# Reading mutations in a nanobody against ACOT12

The target is human acetyl-coenzyme A thioesterase (ACOT12): CIHWDISKQASLSDSNVEALKKLAAKRGWEVTSTVEKIKIYTLEEHDVLSVWVEKHVGSPAHLAYRLLSDFTKRPLWDPHFVSCEVIDWVSEDDQLYHITCPILNDDKPKDLVVLVSRRKPLKDGNTYTVAVKSVILPSVPPSPQYIRSEIICAGFLIHAIDSNSCIVSYFNHMSASILPYFAGNLGGWSKSIEETAASCIQFLENPPDD

The starting nanobody, numbered sequentially rather than by an antibody scheme, is: QVQLVESGGGLVQAGGSLRLSCAASGFTFSDYAMAWFRRAPGKEREFVAAIQWRGSVTFYTDSVKGRFTISRDHAKNTVSLQMNSLRPEDTAVYYCAAMPRKSHYRHEDEYDYWGQGTRVTVSA

Predicted starting complex, target first:
Amino acid sequence: CIHWDISKQASLSDSNVEALKKLAAKRGWEVTSTVEKIKIYTLEEHDVLSVWVEKHVGSPAHLAYRLLSDFTKRPLWDPHFVSCEVIDWVSEDDQLYHITCPILNDDKPKDLVVLVSRRKPLKDGNTYTVAVKSVILPSVPPSPQYIRSEIICAGFLIHAIDSNSCIVSYFNHMSASILPYFAGNLGGWSKSIEETAASCIQFLENPPDD
Amino acid sequence: QVQLVESGGGLVQAGGSLRLSCAASGFTFSDYAMAWFRRAPGKEREFVAAIQWRGSVTFYTDSVKGRFTISRDHAKNTVSLQMNSLRPEDTAVYYCAAMPRKSHYRHEDEYDYWGQGTRVTVSA
């Protein structure tokens, strides 16, 4: 896990984005589910499971990017998030968030402190990037209320198809400590991912007024 | 009751300077990001500048970078916009706005509170 250091902000931001792109470009992704607008891939490397959820969305890519890059709105569609609060705006492209999650098999909920790094497409490109990585932030240390957890690498790649539609790919590079929970409930886990992806599509196609 | 009251607008020659001020009351000032937006005649309201709730980070629209400076004073609960090297295209009604800790400071629909505006006219 990377210690947050404001003097290295630009390099941490670039590293966060490049880690997501590198994860997306890996070989060996295997399809584990295909339903109407949603395709789920997995990639197992040693003791790490990675997930790629590809969604076809009837919304302009720039609007999907605006909505998905604002993690304060994440709990509106993603049941894995209870709260997402902005700790700091650290640059035009980077924000620090504190995230809380629902209780699962533990007697305490989990929390996260993450760097969210955002990128619009290059001049002739069609891909927006929202990269997420846990950081150690001394001003927000672990607390007894939560089990401080870690996202190694996660985020969205959003590919414009035309002026009114896009493909939204979500990636998550999970730590080994999560694998036992998912291995025992893989069928239920896949269904949960499908439902979350469907909720994401509905949110992006029917955003709240505020 | 929340109030944002702008002042400092007026008529100024191109190349001149003007300082806008916005007095805030009725909410915890240090919990809100502050921004200036402007509306030119016949145009939609557009983002000008924003400042984070602690004052440590500022953002500007491209057309004003290097010319405008946003600042805030927590002792006086004010936010200011120093406008230098003014151009006729800066002519607009300037609005002060406040937003809680949200993500998208450039989008006017994210702001909870608005002032009535102060008119700035830049003559050629």
């Amino acid at each position: 896990c990377i210690h947050w250091d404001i003097s290295k902000q630009a390099s941490l931001s670039d590293s966060n984005v490049e880690a997501l792109k590198k994860l997306a470009a890996k070989r060996g992704w295997e399809v584990t589910s295909t339903v109407e607008k949603i395709k789920i891939y997995t990639l197992e490397e040693h003791d790490v499971l990675s997930v790629w959820v590809e969604k076809h969305v009837g919304s302009p890519a720039h609007l999907a990017y605006r909505l998905l890059s604002d993690f304060t709105k994440r709990p509106l569609w993603d049941p894995h998030f209870v709260s997402c609060e902005v700790i700091d705006w650290v640059s035009e492209d980077d924000q620090l968030y504190h995230i809380t999650c629902p209780i699962l098999n533990d007697d305490k909920p989990k929390d996260l402190v993450v760097l969210v790094s955002r990128r619009k497409p290059l001049k002739d490109g069609n891909t927006y990037t929202v990269a997420v990585k846990s950081v150690i932030l001394p001003s927000v240390p672990p607390s007894p209320q939560y089990i401080r957890s870690e996202i190694i690498c996660a985020g969205f790649l959003i590919h414009a198809i035309d002026s009114n539609s896009c493909i939204v790919s979500y990636f998550n590079h999970m730590s080994a400590s999560i694998l036992p929970y998912f291995a025992g409930n893989l069928g239920g886990w896949s269904k949960s991912i499908e439902e979350t992806a469907a909720s994401c599509i509905q949110f992006l196609e029917n955003p709240p007024d505020d | 009751q929340v109030q944002l009251v702008e002042s400092g607008g007026g008529l100024v020659q191109a190349g001149g300077s003007l300082r806008l001020s916005c007095a805030a009351s009725g909410f915890t000032f240090s919990d809100y990001a502050m921004a200036w937006f402007r509306r030119a005649p016949g145009k939609e309201r557009e983002f000008v500048a924003a400042i984070q709730w602690r004052g440590s980070v500022t953002f500007y629209t491209d057309s004003v970078k290097g010319r405008f400076t946003i600042s805030r004073d927590h002792a006086k609960n004010t936010v200011s916009l120093q406008m230098n090297s003014l151009r006729p295209e800066d002519t607009a009604v300037y609005y002060c706005a406040a937003m809680p800790r949200k993500s998208h400071y450039r989008h006017e629909d994210e702001y909870d509170y608005w002032g009535q505006g102060t008119r700035v006219t830049v003559s050629a």

Every gain, loss or lack of change described here is a computed estimate, as is every structure, and none is a measurement.

## 1. His104Asp

What happens when His104, in the binder's CDR3 loop, becomes a negatively charged aspartate?

Result: Predicted affinity falls. Neither the starting design nor the mutant can be placed reliably on the target, so contacts cannot explain the drop. The starting design remains the reference, the best design so far and the one on which each mutant is built.

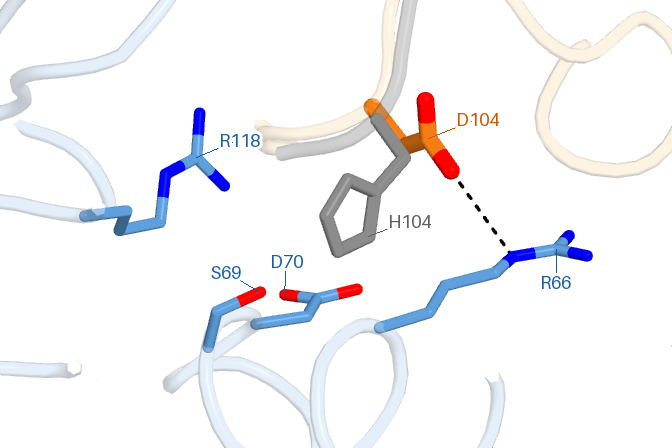
His104Asp, with the old side chain in gray, the new one in orange, and target residues Arg66, Ser69, Asp70 and Arg118 in blue. Dashes in these pictures mark polar contacts in a single prediction; the discussion ignores those that don't recur across predictions.

## 2. Trp53Phe + His104Arg

How does a positive charge at position 104 fare, together with a smaller aromatic side chain at position 53 in CDR2?

Result: The pair is disfavored by the calculation. Again there is no dependable model of the complex, and either mutation could be responsible. Neither is kept.

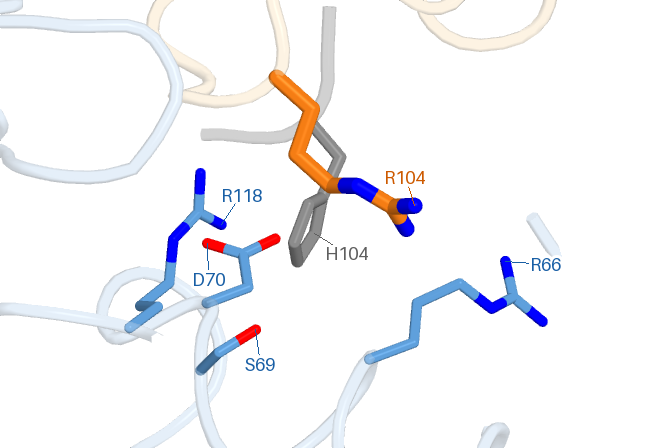
His104Arg, shown with target residues Arg66, Ser69, Asp70 and Arg118.

## 3. Arg54Phe + Val57Asp

What if CDR2 trades an arginine for a phenylalanine and a valine for an aspartate?

Result: This mutant's predicted affinity falls below that of the reference. The loop loses a positive charge and gains a negative one, but the binder's placement is too uncertain to tie the outcome to any contact. The starting design stays.

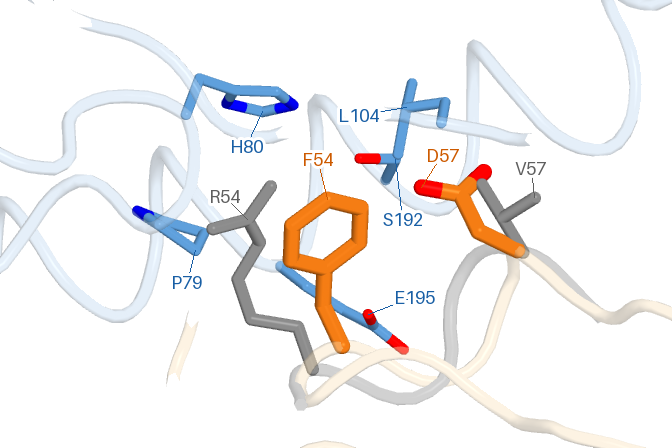
Arg54Phe + Val57Asp, with the old binder laid onto the new pose near target residues Pro79, His80, Leu104, Ser192 and Glu195.

## 4. Val57Asn + His104Tyr

What do two uncharged polar residues do, asparagine at 57 in CDR2 and tyrosine at 104 in CDR3?

Result: Predicted affinity rises sharply, and this mutant becomes the reference. The binder now takes a well-defined position. Its Asn57 hydrogen-bonds to target Asp88 and to the backbone of target Trp89. Its Tyr104 lies against target Arg66, Asp70 and Arg118 and hydrogen-bonds to Ser69.

An amide can make hydrogen bonds that valine's side chain cannot. Tyrosine pairs a broad ring with a hydroxyl, which may suit this polar patch better than histidine, aspartate or arginine does. Because the mutations arrive together, neither can take the credit alone.

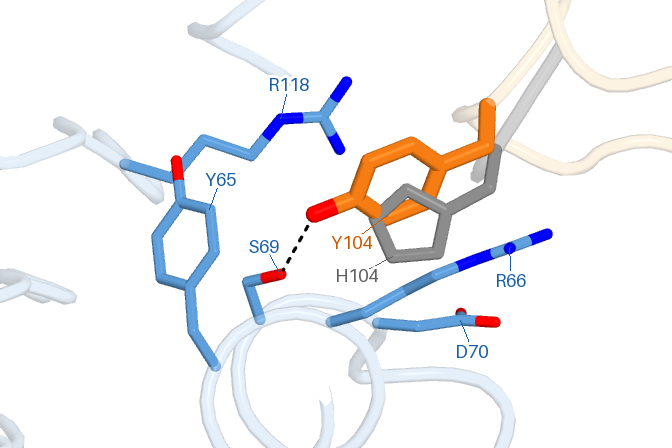
His104Tyr, shown with target residues Tyr65, Arg66, Ser69, Asp70 and Arg118.

## 5. Asn57Asp + Tyr104His

What follows if the amide at binder position 57 becomes an acid while position 104 returns to histidine?

Result: The calculation strongly disfavors this mutant, and the reference stands. The binder no longer has a reliable placement. Aspartate cannot donate hydrogen bonds as Asn57 can, and it may be repelled by target Asp88. Histidine may be too small to cover the patch that Tyr104 occupies. Either effect, or both, could account for the loss.

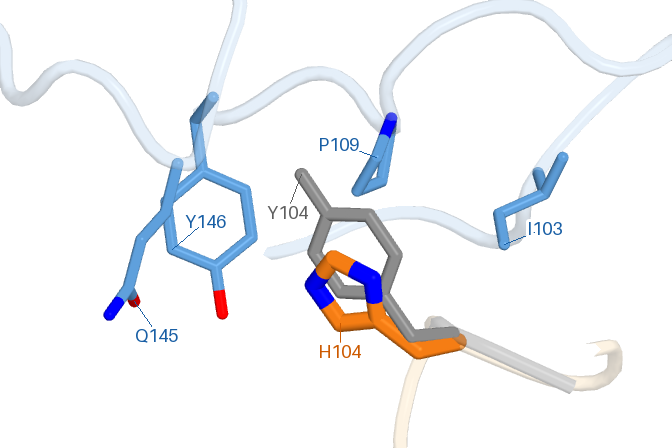
Tyr104His, with the old binder laid onto the new pose near target residues Ile103, Pro109, Gln145 and Tyr146.

## 6. His107Tyr + Asp109Glu

Further along CDR3, what is the effect of a larger ring at 107 and a longer acid at 109?

Result: Predicted affinity rises, and both mutations pass into the reference. Before and after, the ring at 107 rests on target Arg66 and the acid at 109 forms a salt bridge with it.

The contacts that change are nearby. Binder Ser103 gains hydrogen bonds to target Asp70 and Tyr97, while giving up one to Arg118 and its packing against Gln95. Binder Tyr104 stops packing against target Arg66. The larger side chains may seat the loop better, though their separate contributions are unknown.

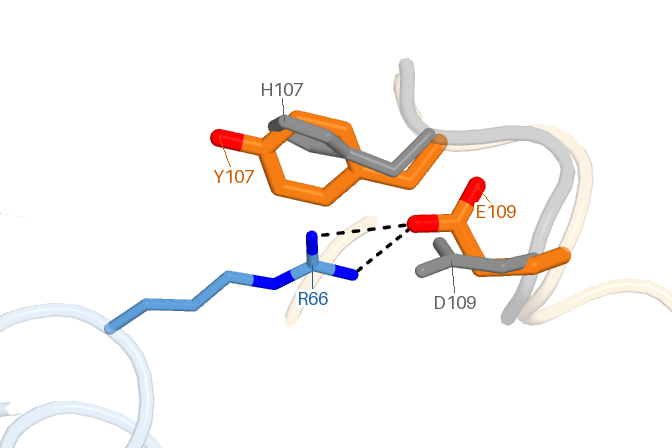
His107Tyr + Asp109Glu, shown with target Arg66.

## 7. Ser56Gly

What happens when Ser56 in CDR2 is replaced by glycine, which has no side chain?

Result: Predicted affinity is essentially unchanged, so the reference keeps its serine. Ser56 only grazes target Asp88, and glycine makes no lasting contact. Among other shifts, binder Gln52 gains a hydrogen bond to the backbone of target Trp89, and binder Phe59 loses contact with target Ser91. The serine side chain appears to contribute little.

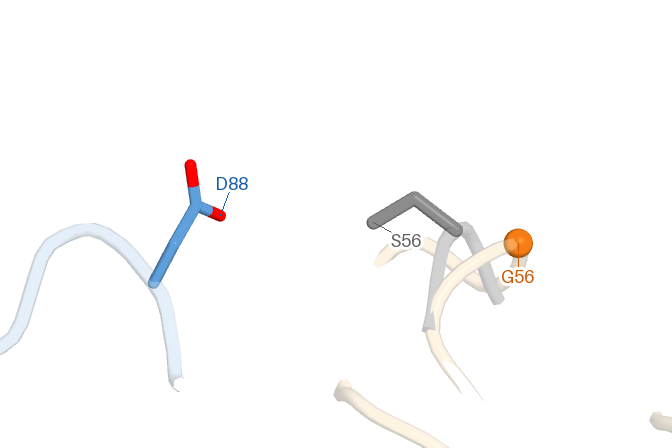
Ser56Gly, shown with target Asp88.

## 8. Gln52Tyr

How does the design respond to an aromatic ring in place of Gln52 in CDR2?

Result: Predicted affinity falls steeply. In the reference, Gln52 hydrogen-bonds to target Asp88 and leans on target Trp89. With tyrosine, no trustworthy pose emerges. A bulky, rigid ring may not fit where the amide sits, and the mutation is dropped.

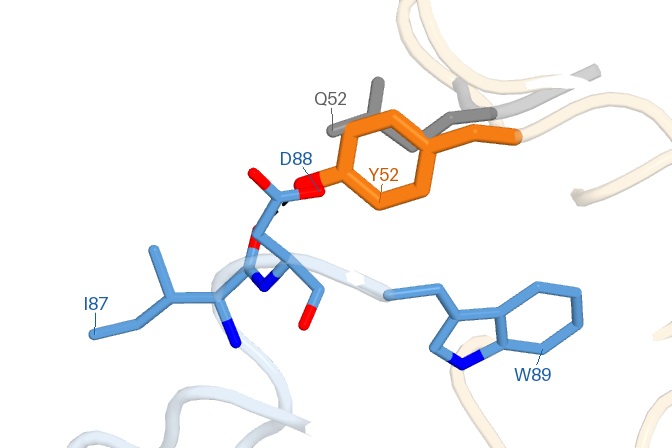
Gln52Tyr, shown with target residues Ile87, Asp88 and Trp89.

## 9. Gln52Asn

How does it respond when the same side chain keeps its amide but is one carbon shorter?

Result: Asparagine is favored by the calculation and joins the reference. Like glutamine, it hydrogen-bonds to target Asp88 and sits against Trp89, so its own contacts do not explain the gain.

In CDR3, Tyr105 gains packing against target Ser91 and a hydrogen bond to the backbone of Glu92. Binder Tyr104 picks up contact with target Gln95 but gives up some hydrogen bonding to Ser69 and Arg118. The shorter amide may let the neighboring loop settle more snugly.

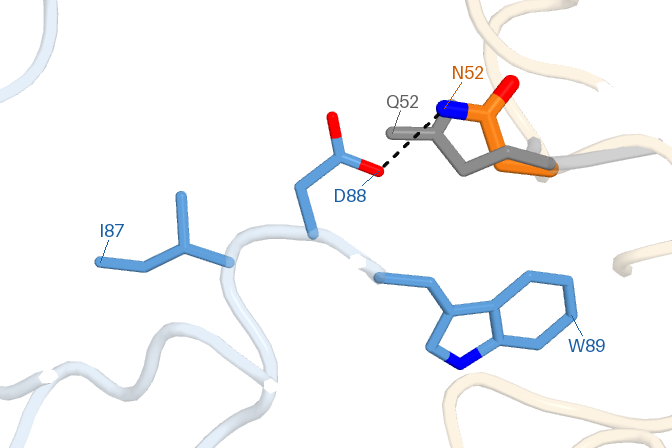
Gln52Asn, shown with target residues Ile87, Asp88 and Trp89.

## 10. Tyr105Ser

What if Tyr105 in CDR3 becomes serine, a much smaller residue that also carries a hydroxyl?

Result: Serine is heavily disfavored by the calculation, and Tyr105 stays. The tyrosine spreads across target Trp89, Ser91 and Glu92 and hydrogen-bonds to the Glu92 backbone, whereas the mutant cannot be positioned with confidence. Serine probably lacks both the surface for that packing and the reach for that bond.

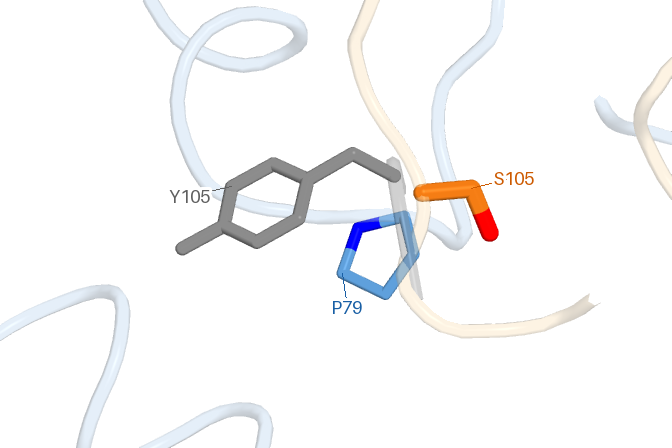
Tyr105Ser, with the old binder laid onto the new pose near target Pro79.

## 11. Trp53Leu

What comes of exchanging aromatic Trp53 in CDR2 for aliphatic leucine?

Result: Predicted affinity falls a long way, leaving the reference as it is. Trp53 covers Val86, Asp88 and Trp89 along a strand of the target, and the leucine mutant has no well-defined binding position. Hydrophobic character alone seems insufficient, perhaps because it takes a wide, flat ring to span this stretch.

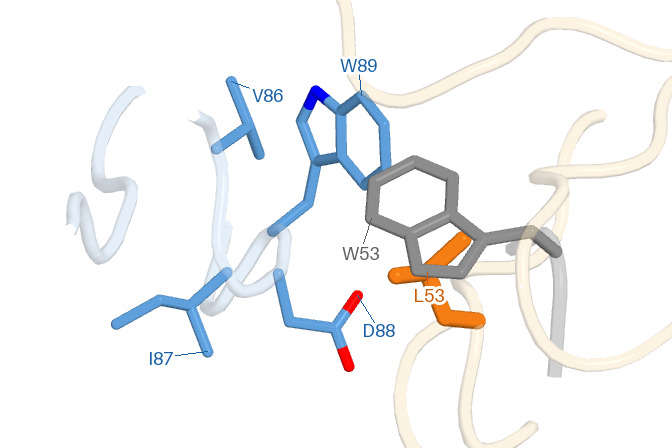
Trp53Leu, shown with target residues Val86, Ile87, Asp88 and Trp89.

## 12. Tyr107Gln

How does a flexible, polar glutamine compare with tyrosine at position 107 in CDR3?

Result: The calculation disfavors it by a wide margin, so tyrosine is retained. In the current reference, Tyr107 lies against target Arg66 and also hydrogen-bonds to Arg118. Glutamine merely brushes Arg118.

Binder Glu109 also loses its packing against target Arg66, and binder Ser103 its hydrogen bond to target Asp70. New contacts, including a hydrogen bond from binder Arg101 to the backbone of target Val86, evidently do not compensate. The ring may help organize this part of CDR3 around the two target arginines.

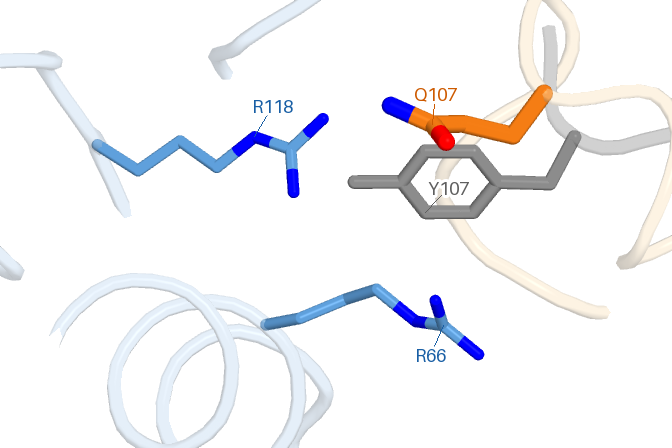
Tyr107Gln, shown with target residues Arg66 and Arg118.

## 13. Phe59Leu

What happens when leucine takes the place of Phe59 in CDR2?

Result: There is a large fall in predicted affinity, and the mutation is not kept. Phe59 lies along target Trp89, Val90 and Ser91, while the mutant's placement is uncertain. As at position 53, a branched side chain may be a poor substitute for a flat face against the strand.

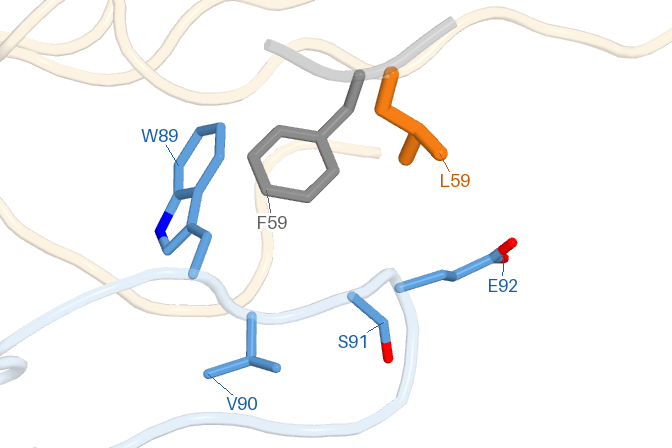
Phe59Leu, shown with target residues Trp89, Val90, Ser91 and Glu92.

## 14. Ala50Trp + Asn52Val

What is the effect of more hydrophobic surface in CDR2, with tryptophan at 50 and valine at 52?

Result: The pair is strongly disfavored by the calculation, and the reference is unchanged. Trp50 presses against target Trp89, which Ala50 hardly reaches. Val52 also touches Trp89 but cannot make asparagine's hydrogen bond to target Asp88.

Binder Trp53 gains contacts with target Ile87, and binder Phe59 trades target Val90 for Glu92. Meanwhile, binder Ala33 and Met99 lose their contact with target Trp89. The large ring may displace those neighbors, the missing hydrogen bond may be costly, or both.

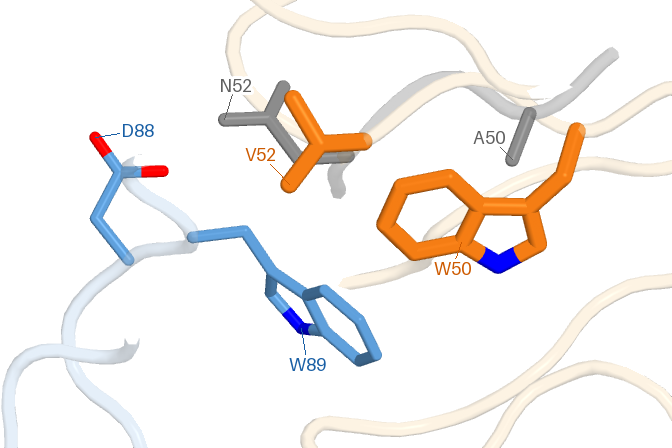
Ala50Trp + Asn52Val, shown with target residues Asp88 and Trp89.

## What the target asks of a binder

The best design overall is mutant 9, which carries Gln52Asn + Val57Asn + His104Tyr + His107Tyr + Asp109Glu. Its interface is confidently modelled, and its predicted affinity is far above that of the start.

Its sequence is: QVQLVESGGGLVQAGGSLRLSCAASGFTFSDYAMAWFRRAPGKEREFVAAINWRGSNTFYTDSVKGRFTISRDHAKNTVSLQMNSLRPEDTAVYYCAAMPRKSYYRYEEEYDYWGQGTRVTVSA

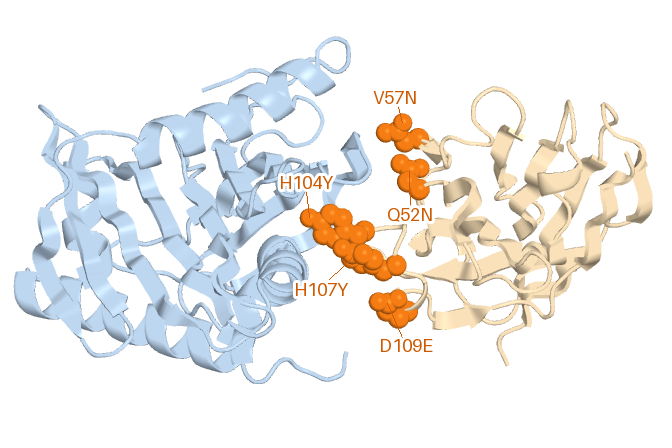
The whole final complex, with the target in pale blue, the binder in pale orange, and side chains that differ from the start as orange spheres.

The predictions favor a binder that surrounds target Trp89 and its strand with aromatic side chains. Binder Trp53, Phe59 and Tyr105 do this, helped by Ala33 and Met99. Beside the rings, the favored design has short amides: Asn52 hydrogen-bonds to target Asp88, and Asn57 to the Trp89 backbone. Binder Arg54 and Arg106 add salt bridges to target Asp88 and Glu92, respectively, though neither is tested alone.

At the patch formed by target Arg66, Ser69, Asp70 and Arg118, the predictions favor tyrosines at binder positions 104 and 107. Binder Ser103 supplies hydrogen bonds, and binder Glu109 and Glu110 pair with target Arg66. The evidence is most direct for Tyr107, since positions 104 and 109 acquire their final residues only in double mutants.

The calculations argue against leucine at 53 or 59, serine at 105, glutamine at 107 and tyrosine at 52. Aspartate at 57 and the combination of Trp50 with Val52 also look best avoided, although only paired mutations speak to them. Position 56, at the edge of the interface, takes serine or glycine with about the same predicted affinity.